The target is an archaeal DUF1858 domain-containing protein: MKTKKRALKQLVTKNMKIMEVIERFPEVAPILMSYGLHCVGCYVSDIETIGQGAMNHGIDEETIDMMIKDANQIVLEGIKESDIDNRAN

The starting nanobody, numbered sequentially along its chain, is: QVQLQESGGGLVQAGGSLKLSCTASGLTSSLYHMGWFRQIARKKREFVASIFIKIGYTNYLDSVKGRFIISRDDAKNTLYLQMNSLKPEDTAVYYCAAADRPINPANSEQYDYWGQGTQVTVSS

Folding the sequences together gives this model.
Amino acid sequence: MKTKKRALKQLVTKNMKIMEVIERFPEVAPILMSYGLHCVGCYVSDIETIGQGAMNHGIDEETIDMMIKDANQIVLEGIKESDIDNRAN
Amino acid sequence: QVQLQESGGGLVQAGGSLKLSCTASGLTSSLYHMGWFRQIARKKREFVASIFIKIGYTNYLDSVKGRFIISRDDAKNTLYLQMNSLKPEDTAVYYCAAADRPINPANSEQYDYWGQGTQVTVSS
């Protein structure tokens, strides 16, 4: 079934707190760790945004943009796979 | 400490398919990322596709998404790029790349290990 395409809504942004994002979308944690954000349990992570954490780890803005793109892609793929799993696996 | 060897390039008509292979050897258990890049003439290497080794997450250049499929056979330490619906614009030298640390997987300058390249030529 073909539907009208719309711009995908960003569910993860660099201004969101790391802990909030991981609680809502656990599948994002492996993406962040793959980019070098290893310390999810640090006491500063309660208030630290994805952007702040990335900059504190020396990750430049171009890489932050790619990380956010990947985070949103994995979240959207997870939503679609949940729909497929309910019907086909 | 990682060596990469590509194969599978060649001449193909537009609309055709090719499957590239890249065999990795050495300390491959430490890899974080593998990917494919392509280069036309002396231009900067253009990102084509990447895979996060530990989690299997894949990403693609927009113009190849839906036509190219990156995959990996962990038992053979071999990365593949299935290239379908090929266009003359896909003509390039294709390179396999790998990194054993966290990087921006779309940034060719951050990969430490490279293959020799394999030529793909798509005739109209």
């Amino acid at each position: 079934m073909k539907t009208k395409k719309r711009a995908l809504k960003q569910l993860v942004t660099k201004n969101m707190k790391i802990m909030e994002v991981i609680e809502r979308f656990p599948e994002v944690a492996p993406i962040l760790m793959s980019y070098g954000l290893h310390c999810v349990g640090c006491y500063v992570s309660d208030i630290e945004t994805i952007g702040q954490g990335a900059m504190n780890h020396g990750i430049d803005e171009e890489t932050i943009d790619m990380m956010i793109k990947d985070a949103n892609q994995i979240v959207l793929e997870g939503i679609k796979e949940s729909d497929i799993d309910n019907r086909a696996n | 400490q990682v060596q990469l060897q590509e194969s599978g390039g060649g001449l193909v008509q537009a609309g055709g398919s090719l499957k590239l292979s890249c065999t990795a050897s050495g300390l491959t258990s430490s890899l974080y990322h593998m990917g494919w890049f392509r280069q036309i003439a002396r231009k900067k290497r253009e990102f084509v596709a990447s895979i996060f080794i530990k989690i299997g997450y894949t990403n693609y250049l927009d113009s190849v998404k839906g036509r190219f499929i990156i995959s990996r056979d962990d038992a053979k330490n071999t990365l593949y790029l299935q290239m379908n619906s090929l266009k003359p614009e896909d003509t390039a030298v294709y390179y396999c790349a790998a990194a054993d640390r966290p990087i921006n997987p779309a940034n060719s300058e951050q990969y430490d290990y490279w293959g020799q390249g394999t030529q793909v030529t798509v005739s109209s």

All structures here are modeled, and every verdict on binding is a prediction from a computed interface score, not a measurement.

The first candidate changes the nanobody's tyrosine 57 to leucine in CDR2 and proline 102 to arginine in CDR3, and it is predicted to bind far worse than the start. Tyr57 lies against target Ile31, Asp70, Gln73 and Ile74, with hydrogen bonds to Asp70 and Gln73, while Pro102 rests on target Tyr35 and Gly36. The variant has no reliable pose. Losing the aromatic ring or putting a long, charged chain in a compact site could each be responsible. The start remains the working design.

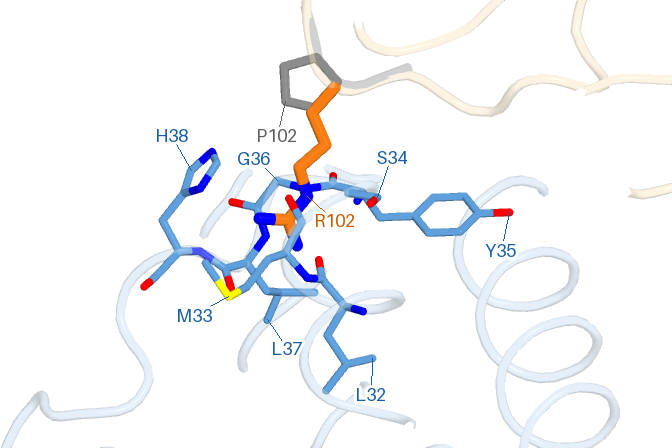
Proline 102 (gray) to arginine (orange), overlaid on the earlier pose, with target residues including Tyr35 and Gly36 in blue. The close-ups each come from a single predicted structure, whose polar contacts are dashed; the discussion ignores those that don't recur across predictions.

Changing tyrosine 32 to phenylalanine in CDR1 and asparagine 104 to arginine in CDR3 sharply decreases predicted affinity. Binder Tyr32 only grazes target Ser34, whereas Asn104 sits against target Thr63 and hydrogen bonds to it. Arginine may be too long to reproduce that close polar contact, but the new complex is uncertain and this pair alone cannot apportion the loss.

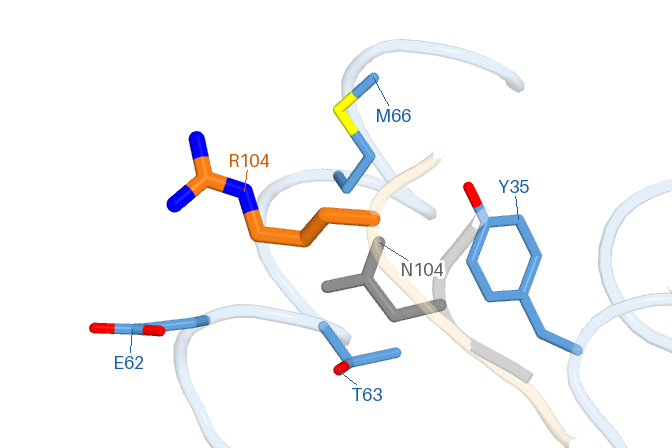
Asparagine 104 to arginine, with target Tyr35, Glu62, Thr63 and Met66.

Tyrosine 57 to isoleucine with proline 102 to tyrosine is predicted to be strongly deleterious. The model cannot place this nanobody convincingly, so only the old contacts offer an explanation. Isoleucine, like leucine, is hydrophobic but lacks a flat face to spread over target Ile31 and Ile74, and a tyrosine may be too bulky where the proline meets target Gly36.

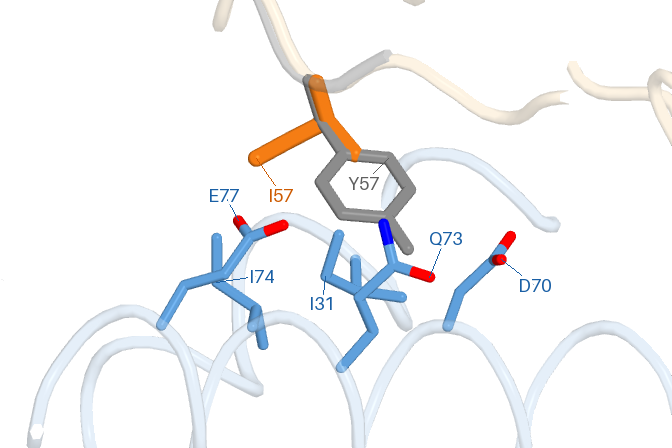
Tyrosine 57 to isoleucine, overlaid on the earlier pose beside target Ile31, Asp70, Gln73 and Ile74.

A candidate combining asparagine 59 to glycine in CDR2 with asparagine 104 to serine is far inferior by the score. Binder Asn59 touches target Met66 and hydrogen bonds to Asp70, and glycine has no side chain to do either. Serine at 104 stays polar but may fall short of target Thr63. Without a dependable pose, weakening at these two sites is only an inference.

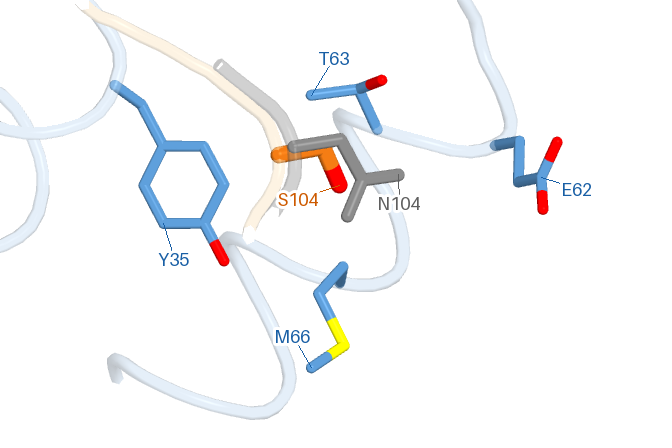
Asparagine 104 to serine, superimposed on the earlier pose near target Thr63 and Met66.

On its own, asparagine 104 to arginine is predicted to bind worse. Again no clear binding mode emerges, but the substitution is now isolated, and it suggests that the small amide suits target Thr63 better than a long cation does, even with acidic target residues nearby. The loss is milder than when Phe32 accompanies it, so that CDR1 substitution probably adds a cost in the pair.

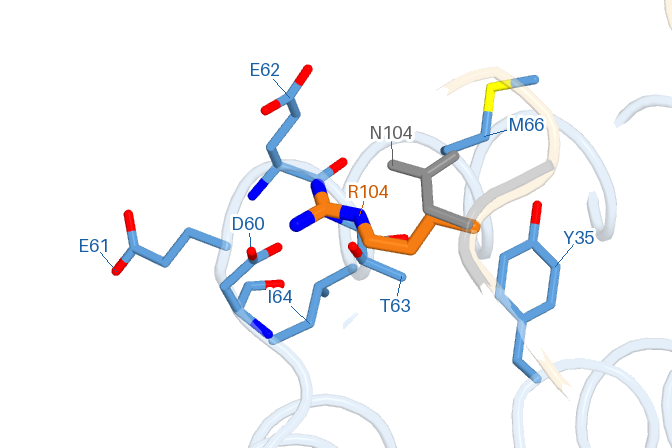
Asparagine 104 to arginine, placed on the earlier pose among target Asp60, Glu62, Thr63 and Met66.

Isoleucine 53 to proline with tyrosine 57 to phenylalanine, both in CDR2, is predicted to stabilize the complex. Phe57 gives up the tyrosine's hydrogen bonds yet still covers target Ile31, Asp70, Gln73 and Ile74, which suggests that the ring matters more than the hydroxyl. Binder Pro105 also picks up target Met66. Position 53 has no persistent contact before or after, though proline might stiffen the loop. Neither substitution can be credited separately, and both enter the working design.

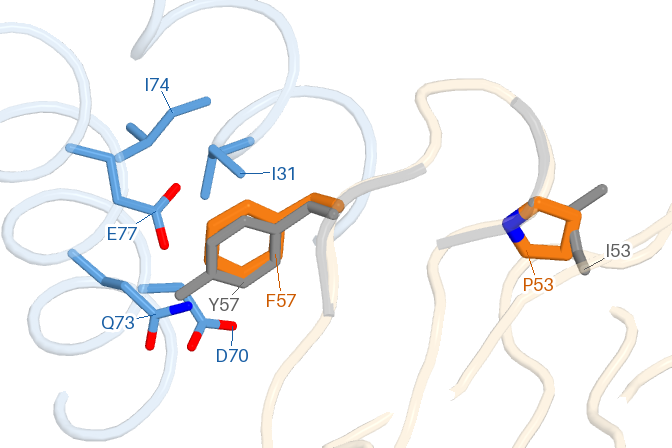
Tyrosine 57 to phenylalanine and isoleucine 53 to proline, with target Ile31, Asp70, Gln73 and Ile74.

On that background, tyrosine 32 to phenylalanine with proline 105 to glutamine in CDR3 is predicted to bind much worse. Binder Tyr32 merely brushes target Met33 and Ser34, but Pro105 nestles against target Tyr35 and Met66. Glutamine would put a flexible polar chain on that largely nonpolar surface and loosen the loop. The resulting pose is unreliable, and Phe32 may share the blame.

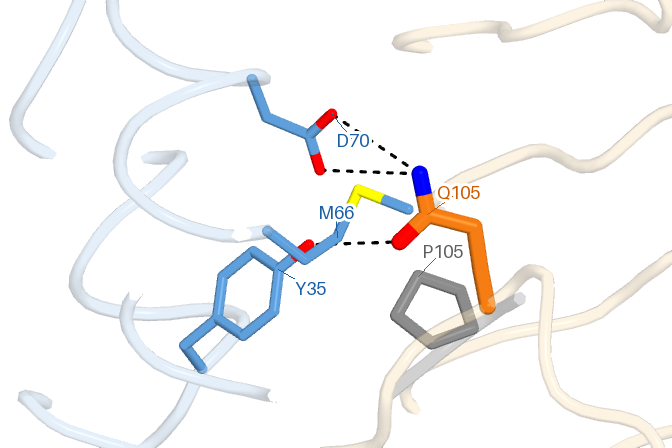
Proline 105 to glutamine, beside target Tyr35, Met66 and Asp70.

With phenylalanine 52 to asparagine in CDR2 and alanine 106 to isoleucine in CDR3, predicted affinity decreases steeply. Binder Phe52 lies across target Ile31, Ser34 and Tyr35, a surface that a small amide would cover poorly. Ala106 touches target Met66, where a branched replacement might crowd the interface. The model settles on no trustworthy arrangement that could distinguish these explanations.

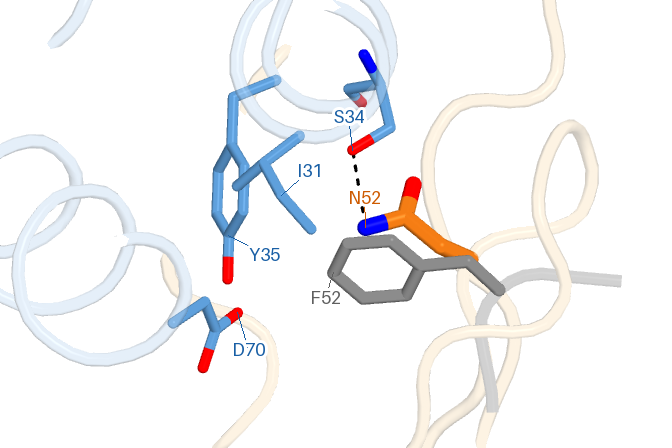
Phenylalanine 52 to asparagine, with target Ile31, Ser34 and Tyr35.

The next candidate takes tyrosine 32 to glutamine and asparagine 59 to arginine, and it is predicted to bind better. Arg59 lies against target Asp70 and forms a salt bridge where asparagine offered a neutral hydrogen bond. Binder positions 59 and 106 both lose their contact with target Met66, and Gln32 only skims target Ser34. The charge pairing is the most visible explanation, although it is not tested alone. The working design takes up both substitutions.

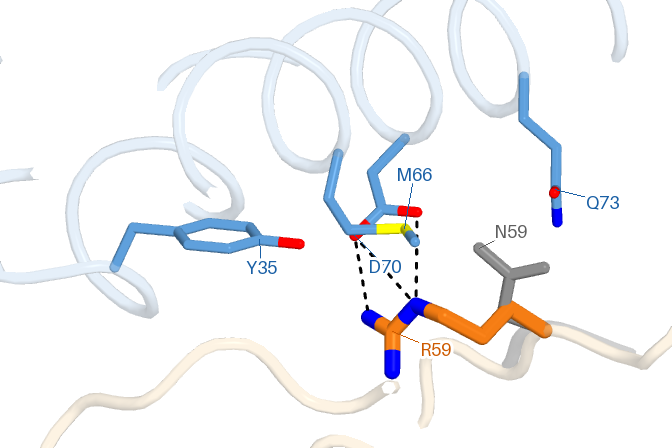
Asparagine 59 to arginine, with target Met66, Asp70 and Gln73.

Phenylalanine 57 to valine, together with isoleucine 103 to alanine in CDR3, is predicted to destabilize the complex severely. Valine is probably too short to span the target patch from Ile31 to Ile74, echoing the earlier aliphatic replacements at 57. Binder Ile103 makes only glancing contact with target Tyr35 and Thr63, though it could support its own loop. The variant's placement is too uncertain to say more.

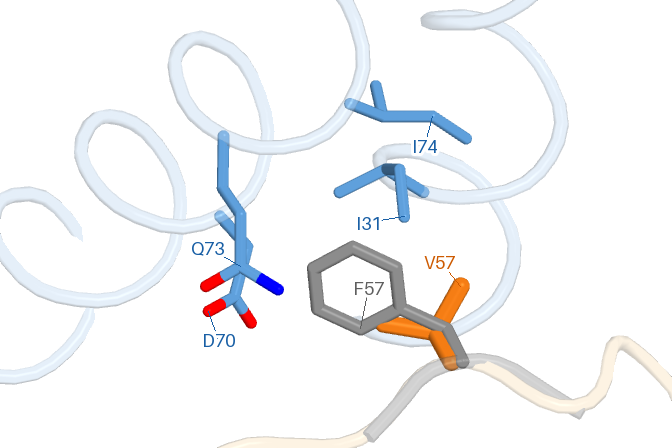
Phenylalanine 57 to valine, overlaid on the earlier pose with target Ile31, Asp70, Gln73 and Ile74.

Substituting both CDR2 rings, phenylalanine 52 to histidine and phenylalanine 57 to arginine, gives a candidate that is far inferior by the score. In the working design Phe52 rests on target Ser34 and Tyr35, and histidine offers them a smaller, more polar ring. Arginine at 57 might in principle pair with target Asp70, but binder Arg59 already does so, and the neighboring target isoleucines are poor company for a charge. No credible pose results.

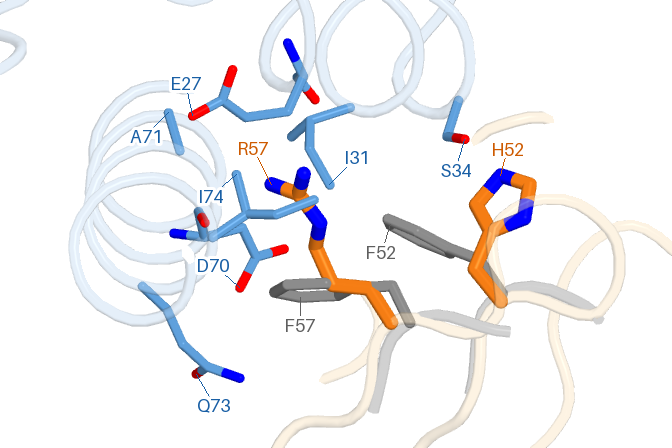
Phenylalanine 57 to arginine and phenylalanine 52 to histidine, set on the earlier pose near target Ile31, Ser34, Asp70 and Ile74.

Isoleucine 103 to valine is predicted to be neutral. The shorter side chain still grazes target Tyr35 and no longer reaches Thr63, while binder His33 gains a hydrogen bond to the backbone of target Ser34 with no net benefit. This peripheral position apparently tolerates a small trim that preserves its branched, hydrophobic character. The working design keeps Ile103.

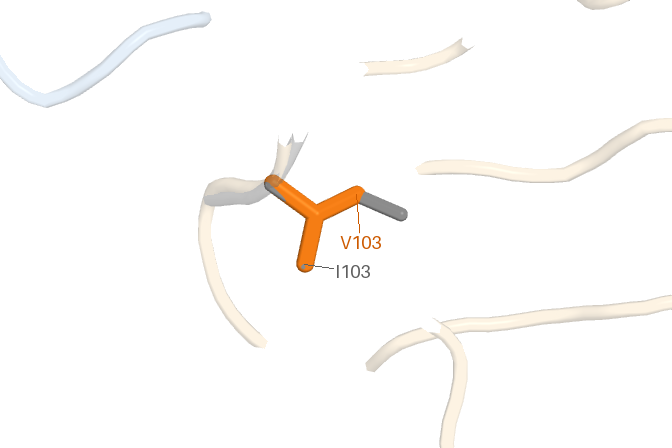
Isoleucine 103 to valine, with no target residue near enough to be drawn.

With histidine 33 to asparagine in CDR1, predicted affinity increases. His33 has only a marginal contact with target Ser34, Asn33 has no lasting contact at all, and binder Pro105 loses target Met66. The gain belongs to this single substitution, but the contacts do not explain it. A smaller residue may simply let the neighboring loops settle more comfortably. Asn33 joins the working design.

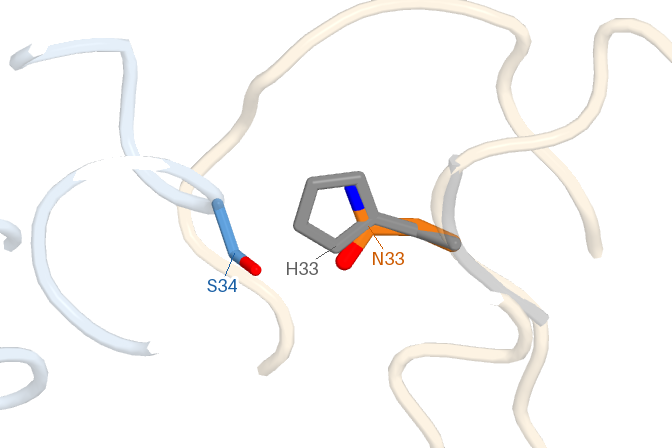
Histidine 33 to asparagine, near target Ser34.

Isoleucine 55 to leucine in CDR2 with asparagine 104 to proline is predicted to be highly deleterious. Binder Ile55 sits on target Pro30, and Asn104 still leans on target Thr63, by now without its hydrogen bond. Leucine moves the side chain's branch point, while proline removes the amide and constrains the CDR3 backbone. Either could spoil the fit, and the modeled complex is too doubtful to show which.

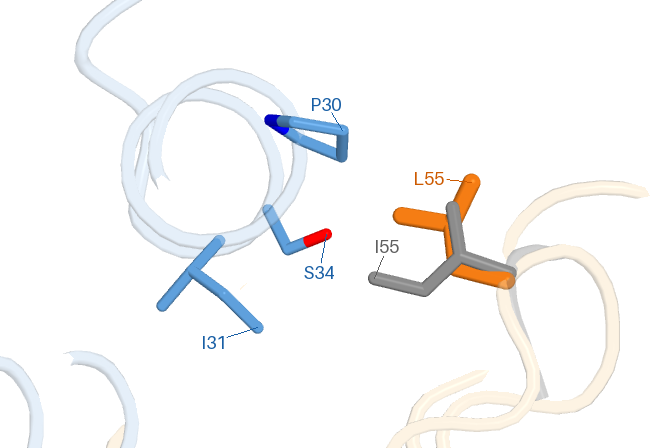
Isoleucine 55 to leucine, superimposed on the earlier pose with target Pro30, Ile31 and Ser34.

Pairing phenylalanine 52 to leucine with isoleucine 55 to leucine yields a nanobody predicted to bind far worse. The original residues cover target Pro30, Ser34 and Tyr35 along one helix. Both replacements are hydrophobic, yet the model finds no secure placement, so this surface seems to require particular shapes at one or both positions.

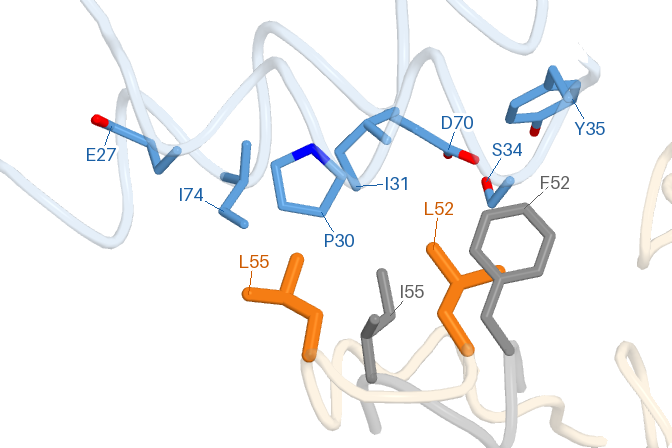
Isoleucine 55 to leucine and phenylalanine 52 to leucine, with target Pro30, Ile31, Ser34 and Tyr35.

Phenylalanine 52 to valine with phenylalanine 57 to asparagine is predicted to destabilize the complex greatly. This removes both the ring on target Ser34 and Tyr35 and the ring on target Ile31, Asp70, Gln73 and Ile74. The pose becomes ill defined, plausibly because two small side chains cannot replace so much of the CDR2 packing surface.

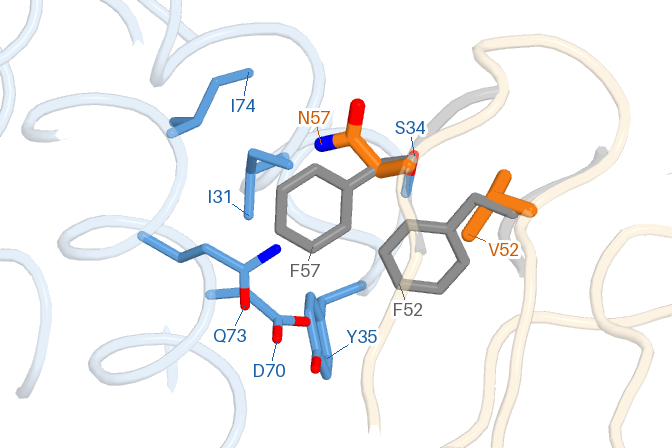
Phenylalanine 57 to asparagine and phenylalanine 52 to valine, overlaid on the earlier pose with target Ile31, Ser34, Tyr35 and Ile74.

Made alone, phenylalanine 52 to valine is inferior by the score. Here the pose is interpretable: Val52 keeps target Ser34 but no longer reaches Tyr35. Binder Pro105 regains target Met66, which does not make up the difference. The phenylalanine's advantage therefore seems to lie in a ring broad enough to engage the serine and the tyrosine together.

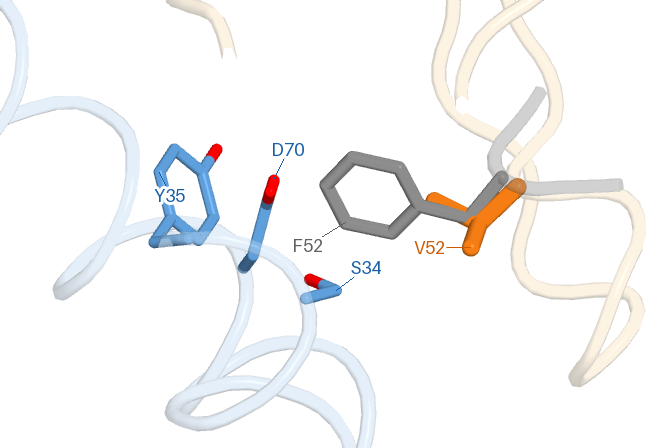
Phenylalanine 52 to valine, with target Ser34, Tyr35 and Asp70.

When phenylalanine 52 to valine is joined by isoleucine 103 to threonine, predicted affinity decreases greatly relative to the working design. Val52 again holds only target Ser34, binder Pro105 again reaches target Met66, and Thr103 lightly brushes target Ser34 and Tyr35. The drop exceeds that for Val52 alone, pointing to an added cost from threonine that the contacts hardly explain. Since the similarly sized valine is tolerated at 103, polarity may be the problem.

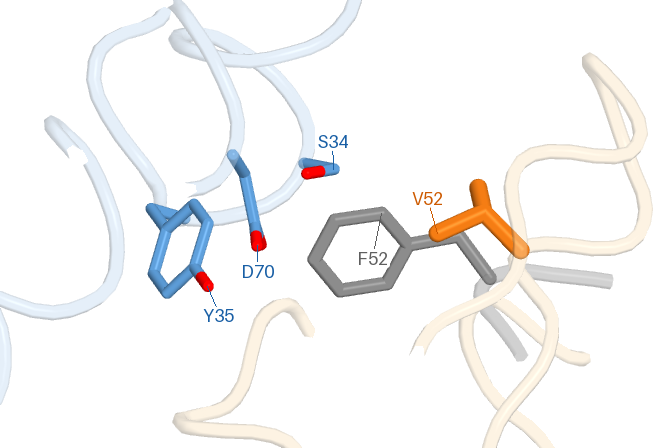
Phenylalanine 52 to valine in the candidate carrying Thr103, with target Ser34, Tyr35 and Asp70.

Isoleucine 55 to glutamine is predicted to bind far worse. Isoleucine gives the nonpolar ring of target Pro30 a compact hydrocarbon partner, which a flexible amide would imitate poorly. There is no dependable pose to confirm this, but so large an effect from one substitution suggests that this small contact matters considerably.

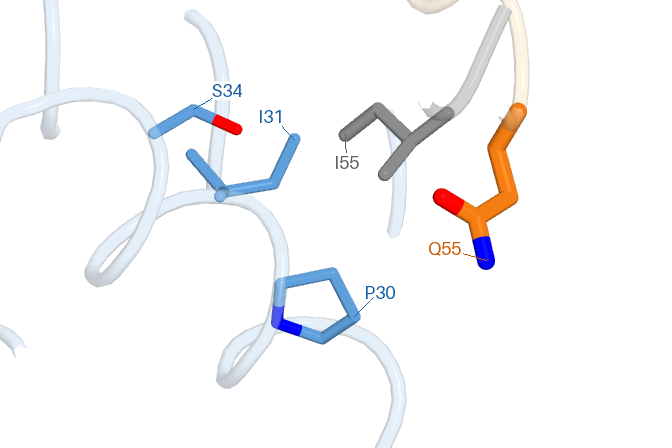
Isoleucine 55 to glutamine, placed on the earlier pose beside target Pro30, Ile31 and Ser34.

The best design overall carries tyrosine 32 to glutamine, histidine 33 to asparagine, isoleucine 53 to proline, tyrosine 57 to phenylalanine and asparagine 59 to arginine. It is predicted to bind far better than the start, and its interface is modeled with confidence.

Its sequence is: QVQLQESGGGLVQAGGSLKLSCTASGLTSSLQNMGWFRQIARKKREFVASIFPKIGFTRYLDSVKGRFIISRDDAKNTLYLQMNSLKPEDTAVYYCAAADRPINPANSEQYDYWGQGTQVTVSS

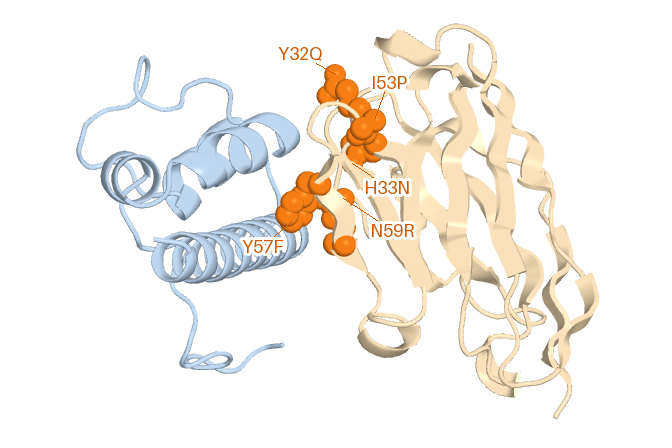
The whole final complex, with the target in pale blue, the nanobody in pale orange and the side chains that differ from the start as orange spheres.

Against this target, the predictions favor a CDR2 that presents well-shaped hydrophobic side chains beside one positive charge. That means phenylalanine at 52 for target Ser34 and Tyr35, isoleucine at 55 for target Pro30, and phenylalanine at 57 for target Ile31, Asp70, Gln73 and Ile74. Alongside them, the backbone of binder Thr58 hydrogen bonds to target Gln73, and Arg59 pairs with target Asp70. The support for Phe57 is shared with Pro53, and that for Arg59 with Gln32.

In CDR3 they favor keeping compact residues: Pro102 on target Tyr35 and Gly36, Asn104 on target Thr63 and Pro105 on target Tyr35. At the binder's margins, they prefer isoleucine or valine at 103 and asparagine over histidine at 33. The clearest things to avoid are valine at 52, glutamine at 55 and arginine at 104, each predicted to be deleterious alone. Every candidate without an aromatic ring at 57 also fares badly, although always with a second substitution, so the safer course is to keep that ring and not assume that another hydrophobic side chain can stand in for it.